# Nanobody substitutions against a molybdopterin synthase sulfur carrier subunit

The target is the molybdopterin synthase sulfur carrier subunit from Arenicella.

Target sequence: MIKVRLFAHLRELAGTDTLEIPIGVMRTTGDLLDGLTPYAPSALIEALDDQSAMISVDQRYAGWEAPLHDGAEVGILPPVSGG

Starting nanobody, numbered sequentially along the chain: QVQLVESGGGLVQAGGSLRLSCAASGSISGIVMMGWYRQAPGKQRELVAVIADDGATFYADSVEGRSTISSDNAKNTVYLQLSSLKPEDTAVYYCNALQARPDDPHTYPSYWGQGTQVTVSS

Predicted complex (target, then binder):
Amino acid sequence: MIKVRLFAHLRELAGTDTLEIPIGVMRTTGDLLDGLTPYAPSALIEALDDQSAMISVDQRYAGWEAPLHDGAEVGILPPVSGG
Amino acid sequence: QVQLVESGGGLVQAGGSLRLSCAASGSISGIVMMGWYRQAPGKQRELVAVIADDGATFYADSVEGRSTISSDNAKNTVYLQLSSLKPEDTAVYYCNALQARPDDPHTYPSYWGQGTQVTVSS
């Protein structure tokens, strides 16, 4: 199982601040969209599709090409573009 | 409507420490996330650390173990403590705040400070 924490407007798209999903065949954060799809509303999946969100693993910024392990806590934070 | 003012930058020797401050003022209700980003000359702005409104903190790998983000909600101020500084940490450090607006819950405008220069000499 991995724990997915959602922040800011992503919580509203998900309808929750936390999802727990099986790690299954996921190996990297790049696999998150496929792993989330059965467990999350389509609005959240669509918002994450361009990979602009910031991804953390165990409270450290990881990006979308980082290893995932069973029991990981994944944070999904909204992108911050120049103002 | 939100103004961010950074302070605490300067020149420091490698191995030294600095504490950066970011004071928020104006229409600050609804800030859900504040953070620090940095940009070295010729490089893209990169995340350093973020603190969410529930107290959760997140750090870039480049500063892991060498930085601490914290907040003083009474002063609407966020701090970044940098230690074991390296010449590679030389950059302009920017504060950012993300605000939830009650009249448009699907838009979270963000605000940037002017930046504070950190220069680490060898």

All structures and effects on binding described here are computed, not measured in an experiment.

## The CDR2 face

Step 1. The template, meaning the best design so far, is the starting nanobody. Its Thr57 grazes target Gln59, and its Phe58 packs against target Phe7, Ser56, Gln59 and Leu77. Is T57V/F58Y predicted to sacrifice binding strength?

Result: Yes, predicted strength is sacrificed. No reliable binding pose emerges. The added hydroxyl at 58 may suit this partly greasy patch poorly, but either substitution could be responsible.

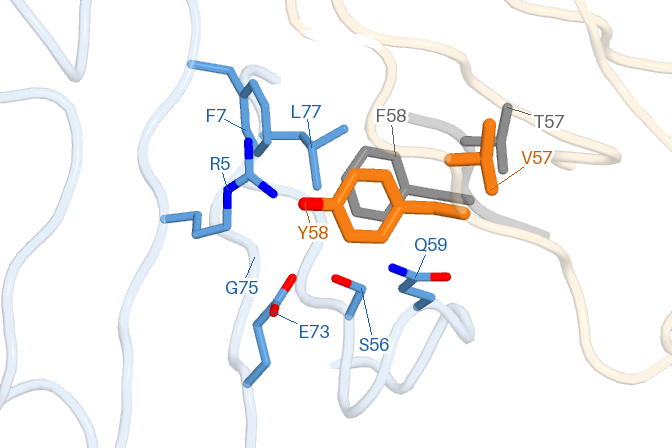
T57V/F58Y near target Phe7, Ser56, Gln59 and Leu77, with old side chains gray, new ones orange and target residues blue. Only one of the repeated predictions is pictured each time, with dashes for its possible hydrogen bonds; some don't hold up in repeat predictions, and the text doesn't count them.

Step 2. Binder Phe58 is replaced again, along with CDR3 Pro105, which brushes target His9. Is F58H/P105K expected to help or harm binding?

Result: It harms predicted binding greatly, and the complex cannot be modelled with confidence. Histidine is more polar than phenylalanine, and losing proline may loosen the loop; the effects cannot be separated.

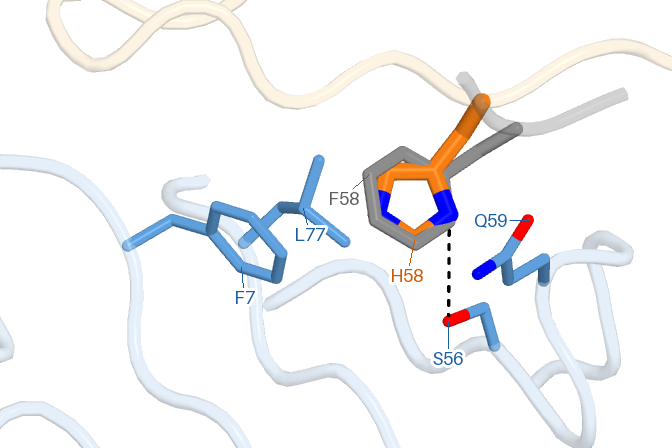
F58H beside target Phe7, Ser56, Gln59 and Leu77.

Step 3. Binder Ala52, like Phe58, rests against target Phe7. Would A52S/F58R be a predicted gain or loss?

Result: A predicted loss, again without a dependable pose. Both substitutions bring polar groups to a hydrophobic surface, which plausibly disfavors burying them.

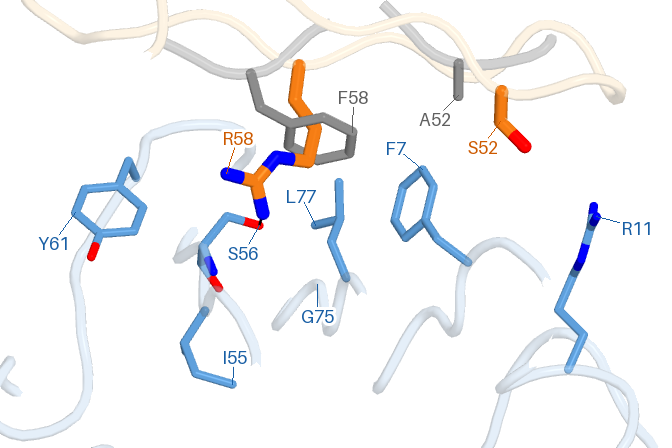
A52S/F58R near target Phe7, Ser56, Tyr61 and Leu77.

## The backbone pairing and nearby loops

Step 4. Binder Tyr59 makes backbone-to-backbone hydrogen bonds with target Gln59 and Tyr61, while CDR3 Tyr108 lies against target Ala8 and His9. In which direction does Y59K/Y108I push predicted binding?

Result: Nowhere much, so the template stays. Binder Lys59 keeps the backbone bonds, which need no particular side chain. Binder Ile108 retains only target His9, while binder Leu98 picks up target Val80.

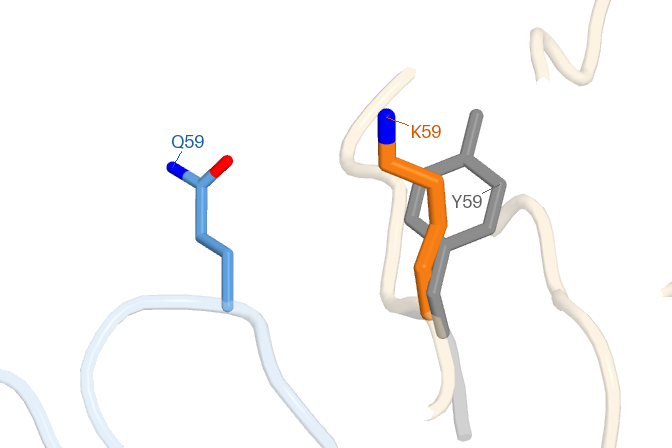
Y59K beside target Gln59.

Step 5. Binder Tyr59, paired with the target's backbone, now changes together with Pro105, at the edge of target His9. If we make Y59R/P105Y, do we lose predicted affinity?

Result: No, predicted affinity is roughly kept, and the template is unchanged. Binder Arg59 preserves the pairing, and binder Tyr105 reaches target Glu12 without evident benefit.

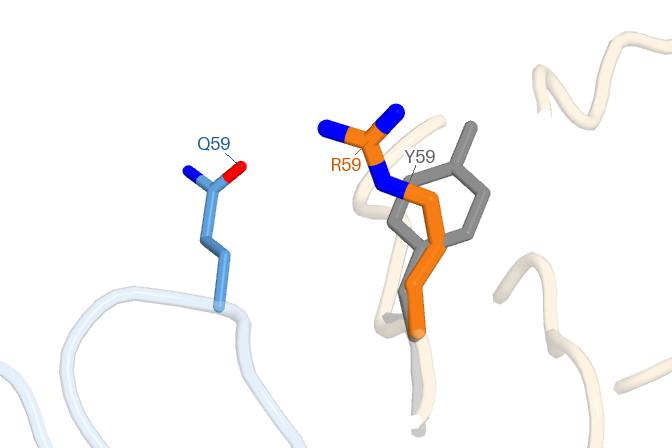
Y59R beside target Gln59.

Step 6. In CDR2, binder Asp54 forms a salt bridge with target Arg5. Does D54Y cost modelled binding strength?

Result: No, modelled strength is about preserved, though the substitution is not adopted. The tyrosine packs and hydrogen-bonds with target Arg11. Binder Asp53 gains contacts with target Ala8 and Arg11, and binder Met33 with target Met54. These may offset the lost bridge.

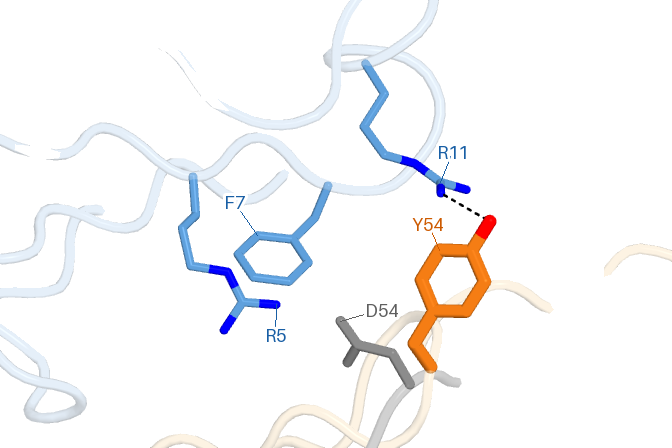
D54Y among target Arg5, Phe7 and Arg11.

## Around target Phe7 and His9

Step 7. Binder Ala52 touches target Phe7, whereas CDR3 His106 has no stable contact. Is A52M/H106Q predicted to help or harm?

Result: It helps predicted binding greatly and becomes the template. Binder Met52 spans target Phe7 and Leu77, while Gln106 only skims target His9 and Leu13. Binder Leu98 gains target Val80, and binder Met33 leaves Leu77. Fuller hydrophobic packing at 52 is the likelier cause, although it is not isolated.

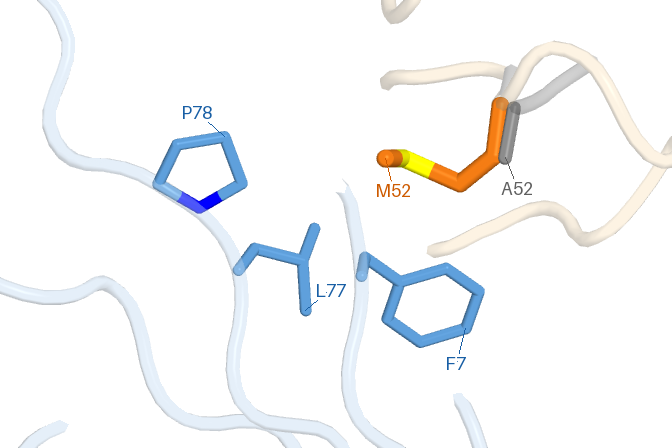
A52M near target Phe7, Leu77 and Pro78.

Step 8. Binder Met52 now covers target Phe7 and Leu77, and binder Thr57 lightly touches target Gln59. Would M52I/T57Q be a gain or a loss in the model?

Result: A large predicted loss. Binder Ile52 holds only target Phe7, and Gln57 stays marginal. Binder Leu98 loses target Val80, and binder Tyr108 loses target Pro78. Branched isoleucine may lack methionine's reach, though T57Q could contribute.

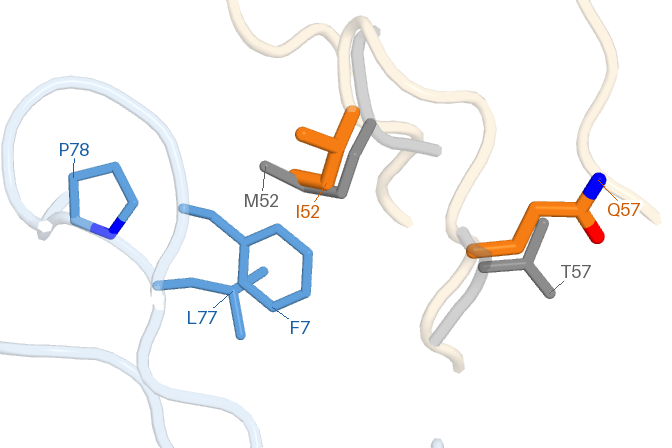
M52I/T57Q, with target Phe7, Leu77 and Pro78.

Step 9. Binder Tyr108 packs against target Ala8, His9 and Pro78 and hydrogen-bonds to the His9 backbone. Which way does Y108Q move expected binding?

Result: Expected binding stays about level, and the template keeps its tyrosine. Glutamine still packs and hydrogen-bonds with target His9, although binder Leu98 loses target Val80. An aromatic ring appears optional here.

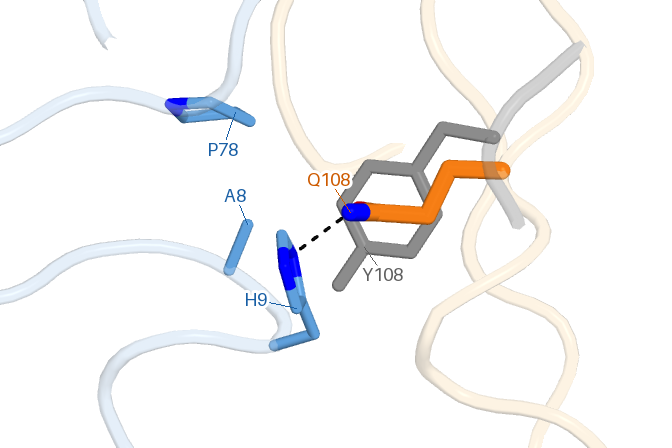
Y108Q near target Ala8, His9 and Pro78.

Step 10. Binder Ala56 in CDR2 touches target Phe7, and binder Gln106 skims target His9 and Leu13. With A56Y/Q106S, do we lose computed affinity?

Result: No, we gain computed affinity, and this becomes the template. Binder Tyr56 packs against target Arg5, Phe7 and Gln59 and hydrogen-bonds to target Ser56, while binder Ser106 settles against His9. Among other shifts, the backbone of binder Thr57 bonds to target Gln59, and binder Phe58 leaves Phe7. A ring with a polar tip plausibly suits this mixed surface, but the pair shares the credit.

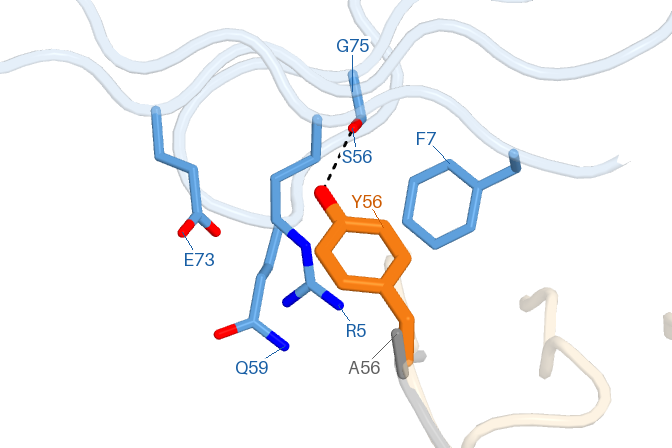
A56Y among target Arg5, Phe7, Ser56 and Gln59.

Step 11. Binder Met33 in CDR1 contacts target Met54 and Leu77. Binder Tyr56 engages target Arg5, Phe7, Ser56 and Gln59. Is M33V/Y56Q expected to sacrifice binding strength?

Result: Yes, much predicted strength is sacrificed, and the pose becomes uncertain. Shortening one side chain and removing the other's ring probably strips away packing, in unknown proportions.

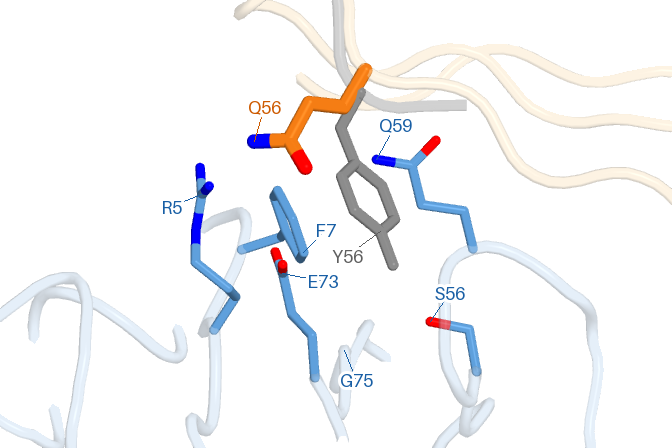
Y56Q near target Arg5, Phe7, Ser56 and Gln59.

## From target Met54 to the C-terminal tail

Step 12. Binder Phe58 now sits against target Met54, Ser56, Gln59, Arg60, Tyr61 and Leu77. Does F58M help or harm predicted binding?

Result: It helps predicted binding and joins the template. Methionine touches the same residues, so its advantage may be a flexible, still nonpolar fit. Binder Val32 gains target Ala8 and binder Met52 gains target Pro78, while binder Met33 releases target Leu77.

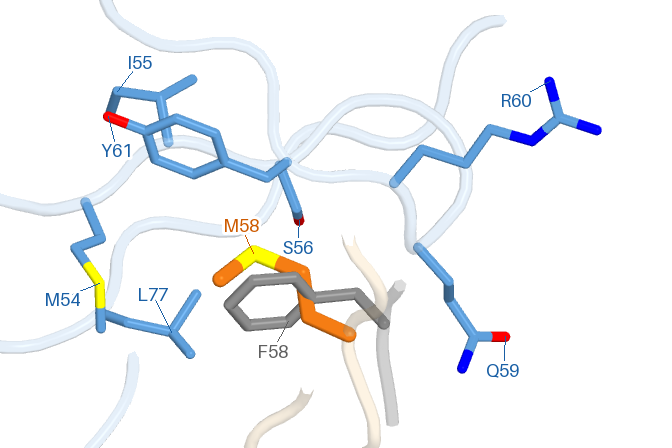
F58M among target Met54, Ser56, Gln59, Arg60, Tyr61 and Leu77.

Step 13. In this template's CDR3, Asn96 barely reaches target Val80, and Ser106 only brushes target His9. Would N96I/S106T be a computed gain or loss?

Result: Neither, by prediction, and the pair is set aside. Binder Ile96 packs against target Val80 and binder Thr106 against His9, but closer contact at these spots seems to add little.

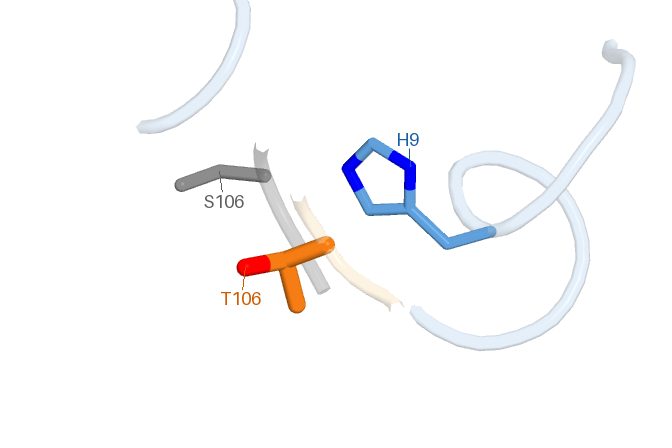
S106T beside target His9.

Step 14. Binder Asp53 in CDR2 makes glancing contact with target Arg11. In which direction does D53E push modelled binding?

Result: Modelled binding stays put, as does the template. The longer glutamate forms a salt bridge with target Arg11, but the cost of shedding water may cancel the attraction.

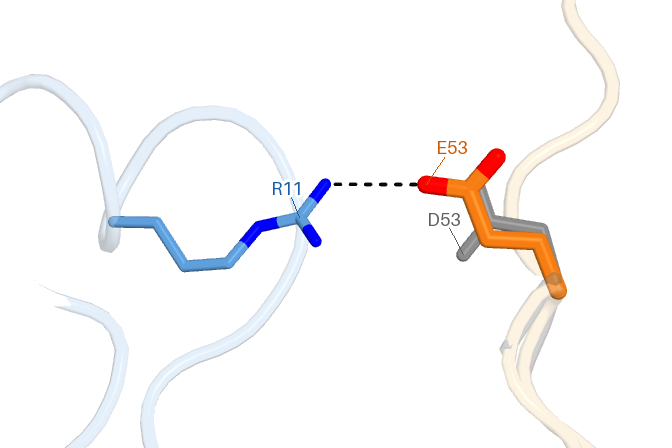
D53E beside target Arg11.

Step 15. Binder Met58 lies against target Met54, Ser56, Gln59 to Tyr61, and Leu77, while binder Tyr59 supplies the backbone pairing. If we make M58G/Y59R, do we lose predicted affinity?

Result: Yes, predicted affinity falls sharply. Binder Gly58 merely grazes target Gln59, and binder Tyr56 loses target Arg5. Binder Arg59 keeps the pairing and was tolerated in step 5, so the missing side chain at 58 is the likely cause.

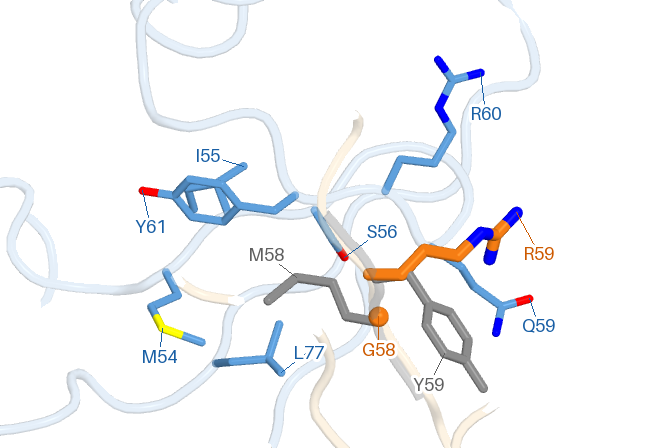
M58G/Y59R near target Met54, Gln59, Tyr61 and Leu77.

Step 16. Binder Leu98 in CDR3 rests on target Pro78 and Val80. Does L98I give up expected binding strength?

Result: No, expected strength is roughly preserved, and the template stands. Isoleucine holds only target Val80, while binder Val32 loses target Ala8 and binder Asp54 loses target Phe7. These lost contacts appear dispensable.

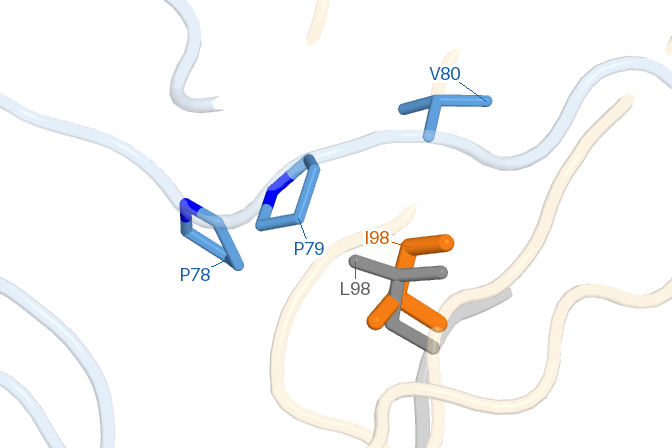
L98I near target Pro78, Pro79 and Val80.

## Around target Leu77 and Pro78

Step 17. Binder Met52 contacts target Phe7, Leu77 and Pro78. Is M52Y predicted to help or harm?

Result: It harms predicted binding severely. Tyrosine keeps target Phe7 and Leu77 but misses Pro78. Binder Val32, Met33 and Asp54 lose target Ala8, Met54 and Phe7, respectively. The bulky, rigid ring probably pushes neighboring residues off the target.

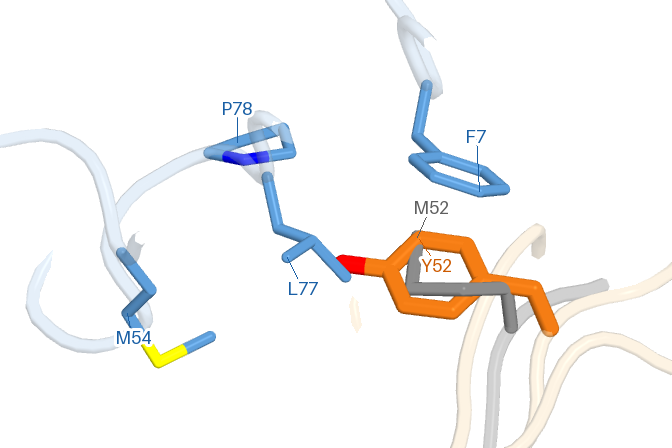
M52Y among target Phe7, Met54, Leu77 and Pro78.

Step 18. Binder Met33 packs against target Met54. Would M33I be a predicted gain or loss?

Result: A predicted loss. Isoleucine contacts target Leu77 and Pro78 instead, while binder Met52 loses Pro78 and binder Met58 loses Leu77. The branched side chain seems to compete for surface its neighbors already cover.

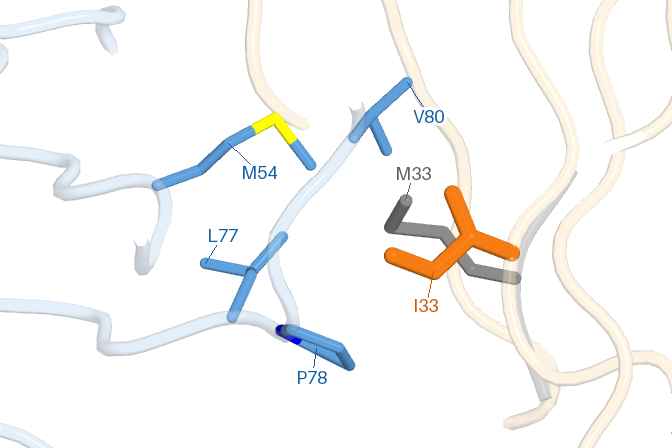
M33I near target Met54, Leu77, Pro78 and Val80.

Step 19. Binder Met33 again starts against target Met54, and binder Ser106 lightly touches target His9. Which way does M33I/S106D move computed binding?

Result: Downward, by prediction. Binder Asp106 packs against target His9 and makes a backbone hydrogen bond to it, but Ile33 again takes target Pro78 from binder Met52. Binder Asp54 also loses its Arg5 salt bridge and Phe7 contact on the target. Given step 18, M33I probably accounts for the decline.

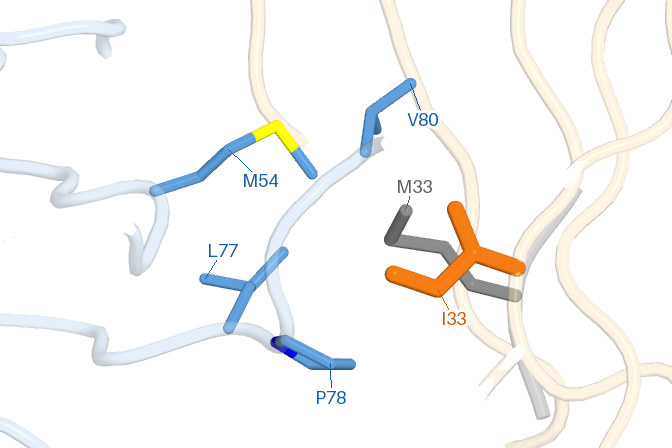
M33I with target Met54, Leu77, Pro78 and Val80.

## What this target wants

The best design comes from step 12 and carries A52M/A56Y/F58M/H106S. It is predicted to bind far better than the starting nanobody, with a confidently modelled interface.

Final sequence: QVQLVESGGGLVQAGGSLRLSCAASGSISGIVMMGWYRQAPGKQRELVAVIMDDGYTMYADSVEGRSTISSDNAKNTVYLQLSSLKPEDTAVYYCNALQARPDDPSTYPSYWGQGTQVTVSS

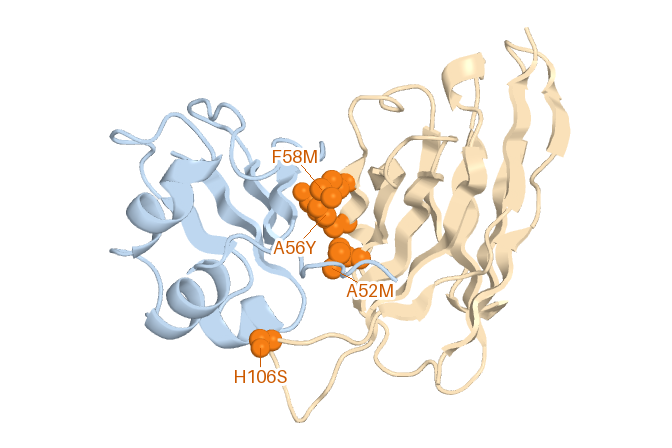
The whole final complex, with the target pale blue, the binder pale orange and side chains that differ from the start as orange spheres.

The predictions favor flexible, unbranched hydrophobic side chains at the center: binder Met52 on target Phe7, Leu77 and Pro78, Met58 between target Met54, Tyr61 and Leu77, and Met33 on target Met54. They also favor binder Tyr56, whose ring covers target Phe7 and whose hydroxyl can bond to target Ser56, although it is never changed alone.

Binder position 59 contributes through its backbone and accepts lysine or arginine. Binder positions 53, 54, 96, 98, 106 and 108 tolerate the alternatives tried, and extra contacts there generally bring little predicted benefit. In the framework, binder Tyr37 and Trp112 cover target Val80, Leu47 meets target Tyr61, and Asp61 and Glu64 form salt bridges with target Arg60; none of these is varied.

The predictions argue most directly against tyrosine at binder position 52 and isoleucine at 33. Paired substitutions also caution against serine or isoleucine at 52, valine at 33, glutamine at 56, and glycine or more polar side chains at 58.